Substitutions in a minibinder against a bacterial cupin domain-containing protein

The target is a bacterial cupin domain-containing protein: MDGLRRINLFELVPEYDESDPEGYRVGATRLGPALGASQMGASLYDLPPGQSICPYHYEYPEEEWLVVLAGHVTLRHPGGEDELGRGDIVCFPSGPDGAHKVTCLGDETARVVISSTKQTPAIAVYPDSGKVGIWPGDDRDRLMMRREMLEYYDGEV

The starting minibinder: VRVEEAPSDDPHFRRLRLTGKDSKGQKLTAYYDYPADDPAISPRTGLTPVERGLELFEIIRAVLDQ

The predicted pose of the binder on its target:
């Protein structure tokens, strides 16, 4: 008899990518494939002090949920910043109201899970940098767009 | 929309740079990244990288004009 597909979130050792820039060096492990998920995804993250999961962003059409398993994270959102700890859960709805950045500002590593719907095409908007990206279907291609600042004389005669 | 090849820092990907304007005339610049080992016509989309980049550019331009 085949057993239940199961992951213990406290027994995982997430992976670090040495190419990640300082400030975004988190341990990450995708959970969906091992659990047989198809319509939702989830990732486990370890955030060492000073690190953030992603730049500040919001998404379409995806809805995301954050659950704090250990330690503390600071959540930046449209209403300001709030510290979250073990047992806290929040939702990032699709659209600007769901904008977020998750950072560890404490002195010990935090552990969180972020789950999401998995729908394509997926769009992310990054208000701090003015970028918009699209991931159209699989995980291999994407387009990232930004408005350019006008040069002083652009549009003048 | 102008499309030109651009350098990629990741050898597994190739990059196009697309430039155009939004509905207010403000310049838009986009980078479209796609697998370097893809054939000239994608088996997934049936499109060349230029065709696909243009399709995605227009989708995002519509989002920005909202």
């Amino acid at each position: 008899m085949d057993g239940l597909r199961r992951i213990n979130l406290f027994e995982l050792v997430p992976e670090y990518d040495e190419s990640d820039p300082e400030g975004y060096r988190v341990g990450a492990t995708r959970l969906g494939p091992a659990l047989g998920a198809s319509q939702m995804g989830a990732s486990l993250y370890d955030l060492p002090p000073g690190q953030s999961i992603c730049p500040y962003h919001y998404e379409y059409p995806e809805e995301e949920w954050l659950v704090v398993l250990a330690g503390h994270v600071t959540l930046r959102h449209p209403g300001g910043e709030d510290e979250l700890g073990r047992g806290d859960i929040v939702c990032f709805p699709s659209g600007p109201d769901g904008a977020h950045k998750v950072t560890c500002l404490g002195d010990e590593t935090a552990r969180v899970v972020i789950s999401s719907t998995k729908q394509t095409p997926a769009i992310a908007v990054y208000p701090d940098s003015g970028k918009v990206g699209i991931w159209p279907g699989d995980d291999r291609d994407r387009l990232m767009m930004r408005r350019e600042m006008l040069e002083y004389y652009d549009g003048e005669v | 929309v102008r499309v030109e090849e651009a350098p990629s820092d990741d050898p597994h990907f190739r990059r196009l740079r697309l430039t155009g304007k939004d509905s207010k005339g403000q310049k838009l610049t986009a980078y479209y990244d796609y697998p370097a080992d893809d054939p000239a016509i994608s088996p997934r989309t049936g499109l060349t990288p230029v065709e696909r980049g243009l399709e995605l550019f227009e989708i995002i331009r519509a989002v920005l004009d909202q």

All structures and binding outcomes here come from computation rather than measurement.

Q: What does Y32R do in the binder's third strand?

A: Predicted binding is weaker. Tyr32 hydrogen-bonds to target Asp141 and rests against Asp141, Arg142 and Leu143, whereas the variant cannot be placed reliably. Arginine may be a poor stand-in for the flat ring, especially beside the target's positive Arg142.

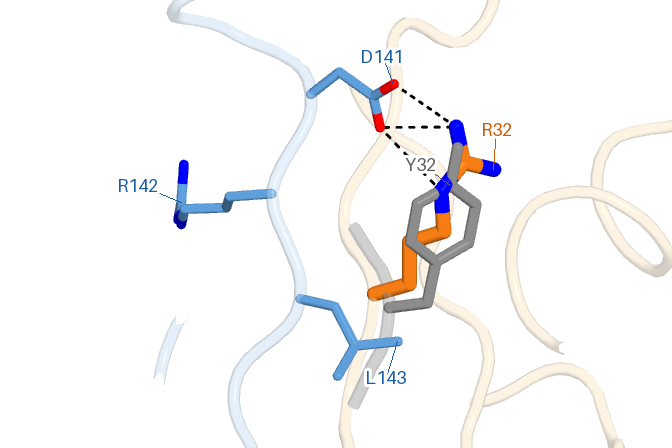
Y32R, with the old side chain in gray, the new one in orange, and target Asp141, Arg142 and Leu143 in blue. Dashes in these pictures mark polar contacts in a single prediction; the text follows the consensus of the predictions, so the two can differ.

Q: How does D22P+R61V, in the second strand and the helix, fare?

A: The pair is expected to reduce affinity. In the parent, Asp22 forms a salt bridge with target Arg147, and Arg61 only grazes target Met145. The variant's binding geometry is uncertain. Proline may distort the strand, but the two effects cannot be separated.

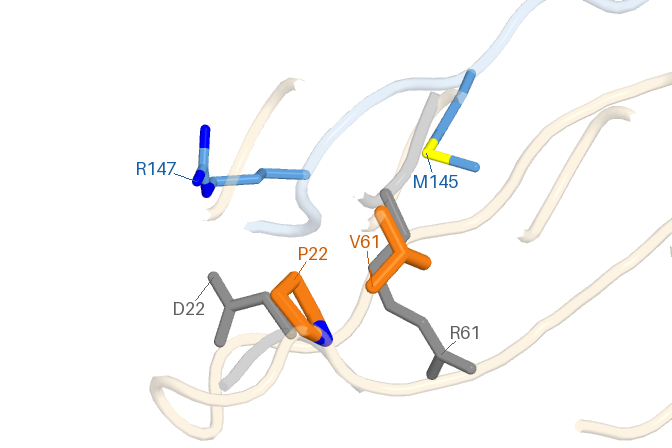
D22P+R61V overlaid on the parent's pose, with target Met145 and Arg147.

Q: What about R52V in the helix?

A: It is predicted to impair binding. Arg52 lies against target Pro136 and pairs with Asp141, and no dependable complex emerges with valine. Losing these contacts may matter, as may valine's poor fit in helices.

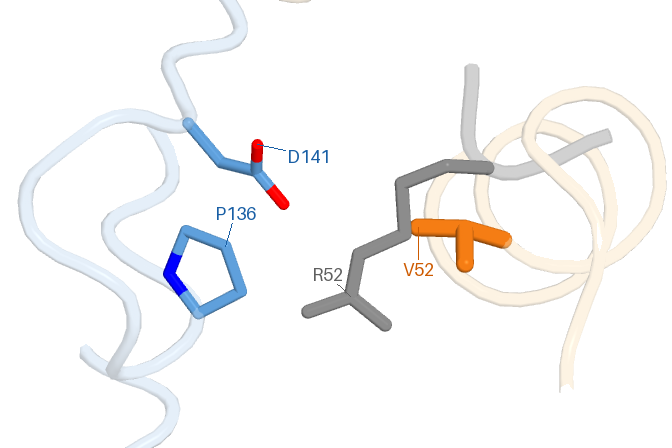
R52V beside target Pro136 and Asp141.

Q: What happens with L64P, near the helix's end?

A: This substitution is predicted to be harmful. Leu64 touches target Val132, Met145 and Arg147, and its backbone hydrogen-bonds to Arg147. The new contacts are uncertain, but proline probably disturbs the helix and covers less of this patch.

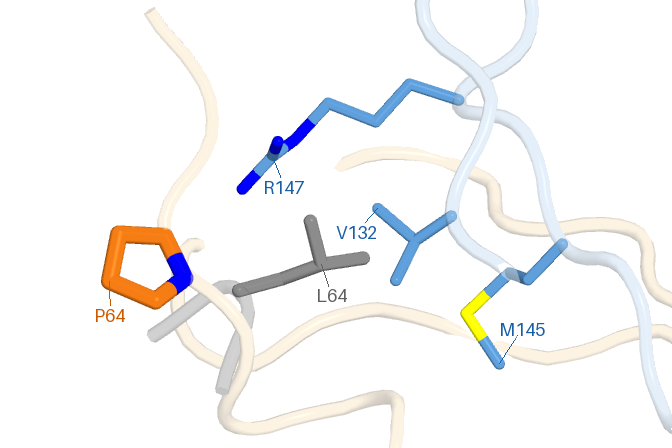
L64P superimposed on the parent's pose, with target Val132, Met145 and Arg147.

Q: What is the effect of R44Y, in a binder loop?

A: Predicted binding is about the same, so the parent stays. Arg44 forms a salt bridge with target Asp138, while tyrosine leans on target Arg140 instead. One contact may compensate for the other.

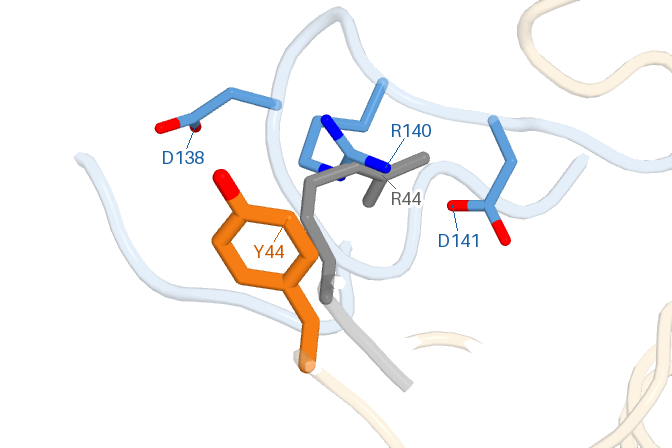
R44Y near target Asp138, Arg140 and Asp141.

Q: How does the third strand respond to A30Y+D33E?

A: Predicted binding weakens. Ala30 sits against target Leu143 and Met145, and Asp33 holds target Arg142 through backbone pairing and a salt bridge. The variant has no trustworthy placement. Tyrosine could crowd a small space, or the longer glutamate could misalign the bridge.

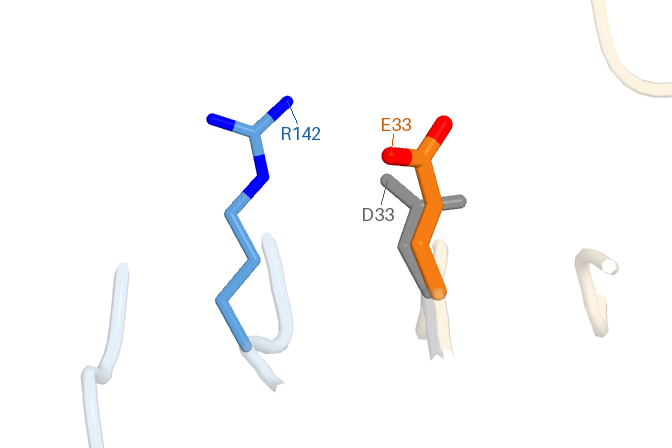
D33E overlaid on the parent's pose, with target Arg142.

Q: What comes of D22Y+F57M, in the second strand and the helix?

A: Expected affinity hardly changes, and the pair is not kept. Tyr22 gives up the salt bridge to target Arg147, while Met57 touches target Met145 as phenylalanine does. Binder Ile60 and Leu64 lose some contacts, but Gly25 gains a backbone hydrogen bond with target Leu150. The bridge seems dispensable in this setting.

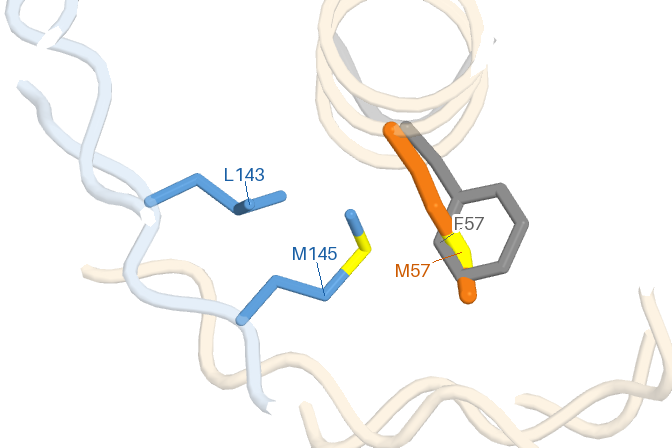
F57M beside target Leu143 and Met145.

Q: What does L64M do at the end of the helix?

A: Predicted binding is stronger, and this variant becomes the parent. Met64 keeps leucine's contacts with target Val132, Met145 and Arg147 and also reaches Arg146, while binder Ile60 picks up target Leu143. A longer, flexible nonpolar chain seems to follow this surface more closely.

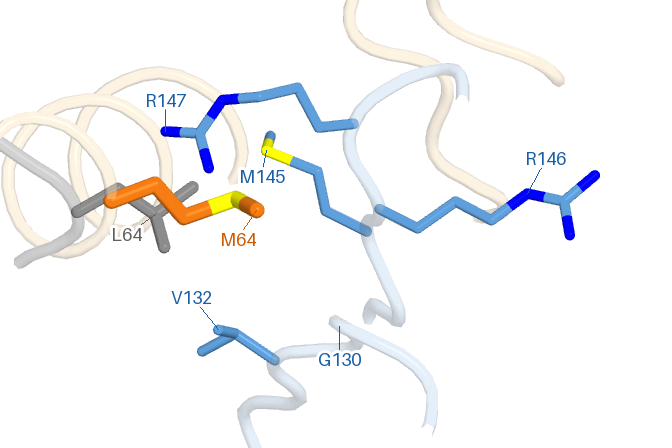
L64M among target Gly130, Val132, Met145, Arg146 and Arg147.

Q: How does L28K, in the third strand, fare?

A: It is expected to reduce affinity sharply. Leu28 nestles against target Met145 and Arg147, and the lysine variant cannot be positioned with confidence. A positive charge is probably unwelcome between a nonpolar methionine and an arginine.

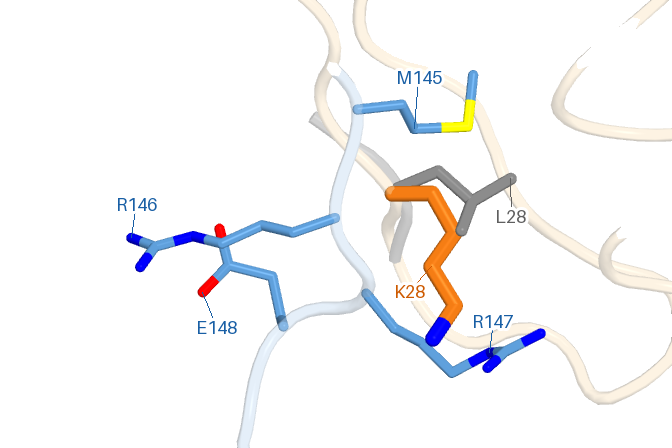
L28K superimposed on the parent's pose, with target Met145, Arg146, Arg147 and Glu148.

Q: And T29V, one position along?

A: It is predicted to improve binding and is carried forward. Backbone pairing with target Arg146 persists, while threonine's hydrogen bond to target Glu148 gives way to packing against it. Valine favors strands and may steady this one. Elsewhere, binder Ser42 hydrogen-bonds to target Asp139 and binder Arg44 settles against target Asp138, though binder Asp38 now lies near the like-charged Asp139.

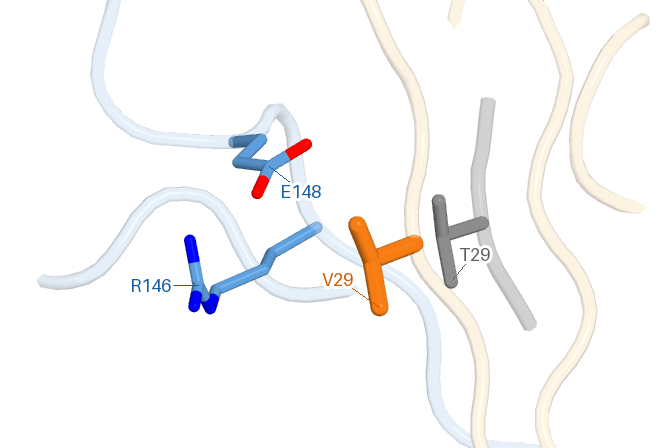
T29V with target Arg146 and Glu148.

Q: What happens with L28F on the same strand?

A: Predicted binding is far weaker. Phenylalanine still meets target Met145 and Arg147, but binder Ser42 loses its bond to target Asp139, and Met64 loses touch with target Arg146. The bulky ring may shift the binder, although these losses do not fully explain so large a drop.

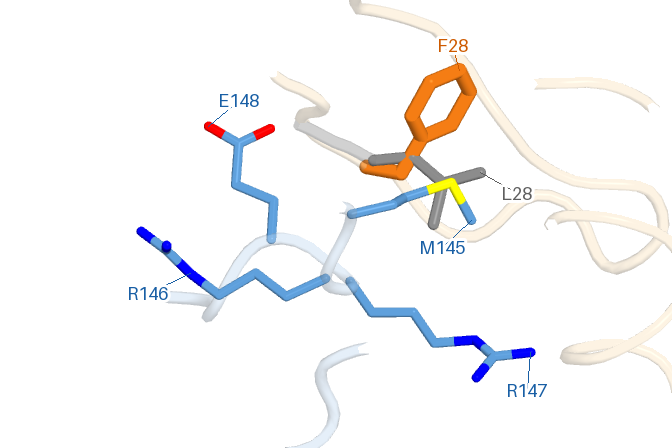
L28F beside target Met145, Arg146, Arg147 and Glu148.

Q: What is the effect of I60A in the helix?

A: It is expected to enhance affinity, and it joins the parent. Ile60 contacts target Ile123, Val132, Ile134, Leu143 and Met145, of which alanine retains only Met145. However, binder Ile59 now reaches Ile134, and binder Val63 reaches Ile123 and Val132, while Arg52 leaves target Pro136. The smaller residue may let the helix settle so that its neighbors cover the nonpolar patch.

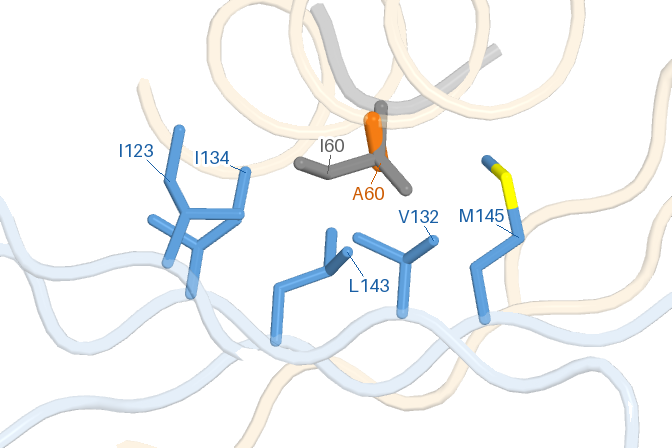
I60A facing target Ile123, Val132, Ile134, Leu143 and Met145.

Q: What about D65N, at the helix's tip?

A: It is predicted to be harmless but brings no gain, so it is left out. Neither residue makes lasting contact with the target, which probably explains why the charge matters little.

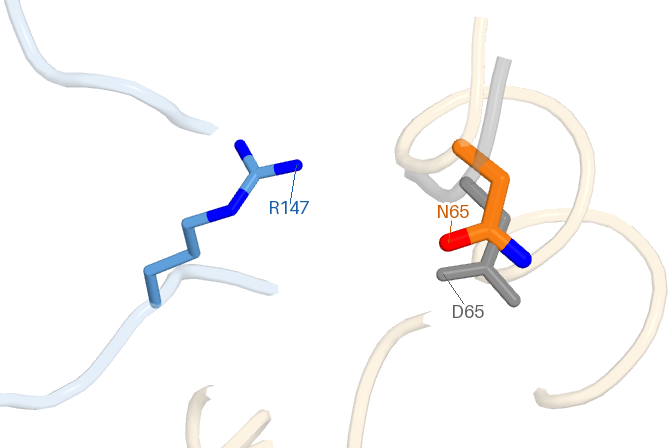
D65N with target Arg147.

Q: How does the helix substitution F57M fare alone?

A: Predicted binding is essentially unchanged, and Phe57 stays. Either side chain rests on target Met145. Binder Ala60 gains target Val132, while Met64 loses its contact with target Lys131 and its backbone bond to Arg147, shifts that may roughly cancel.

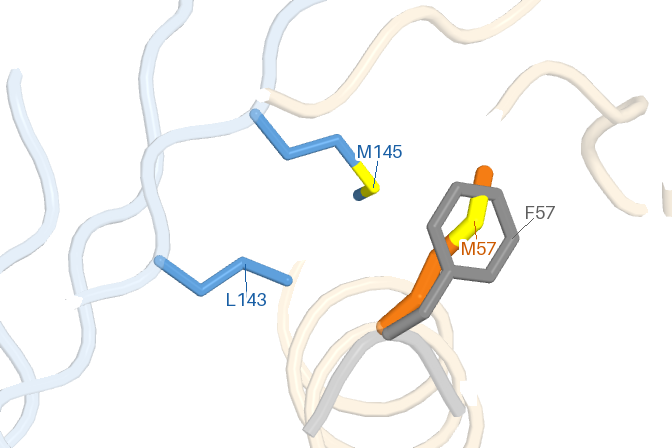
F57M near target Leu143 and Met145.

Q: What does D37S do in the loop after the third strand?

A: Expected affinity stays level, and the parent is retained. Asp37 only brushes target Arg140, and serine finds no consistent partner, so little seems to be at stake.

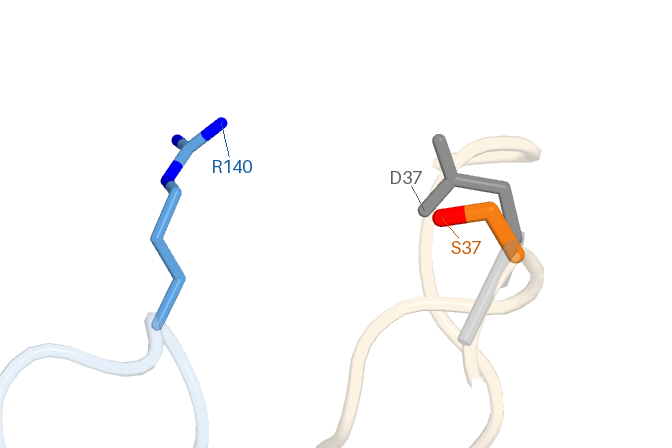
D37S with target Arg140.

Q: What comes of D38A+R52L, in that loop and the helix?

A: The pair is predicted to be helpful and is kept. Ala38 removes a negative charge near target Asp139. Leu52 gives up the salt bridge that Arg52 makes with target Asp138 in this parent, and only skims Asp141. Binder Arg44 trades packing against Asp138 for a hydrogen bond to the backbone of target Pro136. Reduced repulsion may help, and leucine suits a helix better than valine, but this trial isolates neither substitution.

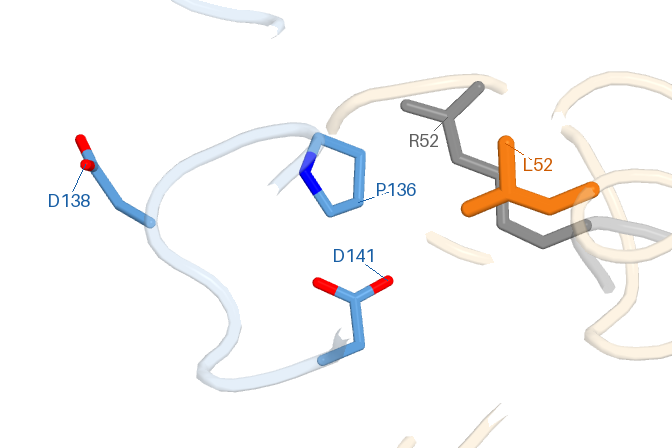
R52L near target Pro136, Asp138 and Asp141.

The best design overall carries T29V+D38A+R52L+I60A+L64M, and its predicted binding is far stronger than the starting design's: VRVEEAPSDDPHFRRLRLTGKDSKGQKLVAYYDYPADAPAISPRTGLTPVELGLELFEIARAVMDQ

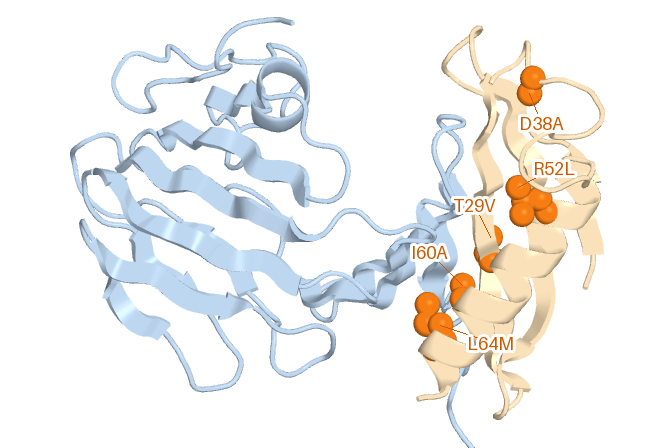
The final complex, with the target in pale blue, the binder in pale orange, and side chains that differ from the start as orange spheres.

Q: What does this target want from a binder?

A: The predictions favor a strand whose backbone pairs with the target's, joining binder positions 27, 29, 31 and 33 to target Glu148, Arg146, Met144 and Arg142. Along it, they prefer leucine at 28, valine at 29 and tyrosine at 32. Ala30 and Asp33 also look worth keeping, though they are only changed together.

The binder's helix covers the nonpolar patch of target Ile123, Val132, Ile134, Leu143 and Met145. Here the predictions favor a small residue at 60, surrounded by Leu56, Ile59, Val63 and a flexible Met64, with either phenylalanine or methionine at 57. Near the target's acidic loop, they favor uncharged residues at binder positions 38 and 52, taken as a pair.

Above all, they argue against lysine or phenylalanine at binder position 28. They also disfavor arginine at 32, valine at 52 and proline at 64, while the substitutions tried at 37, 44 and 65 leave predicted binding much as it is.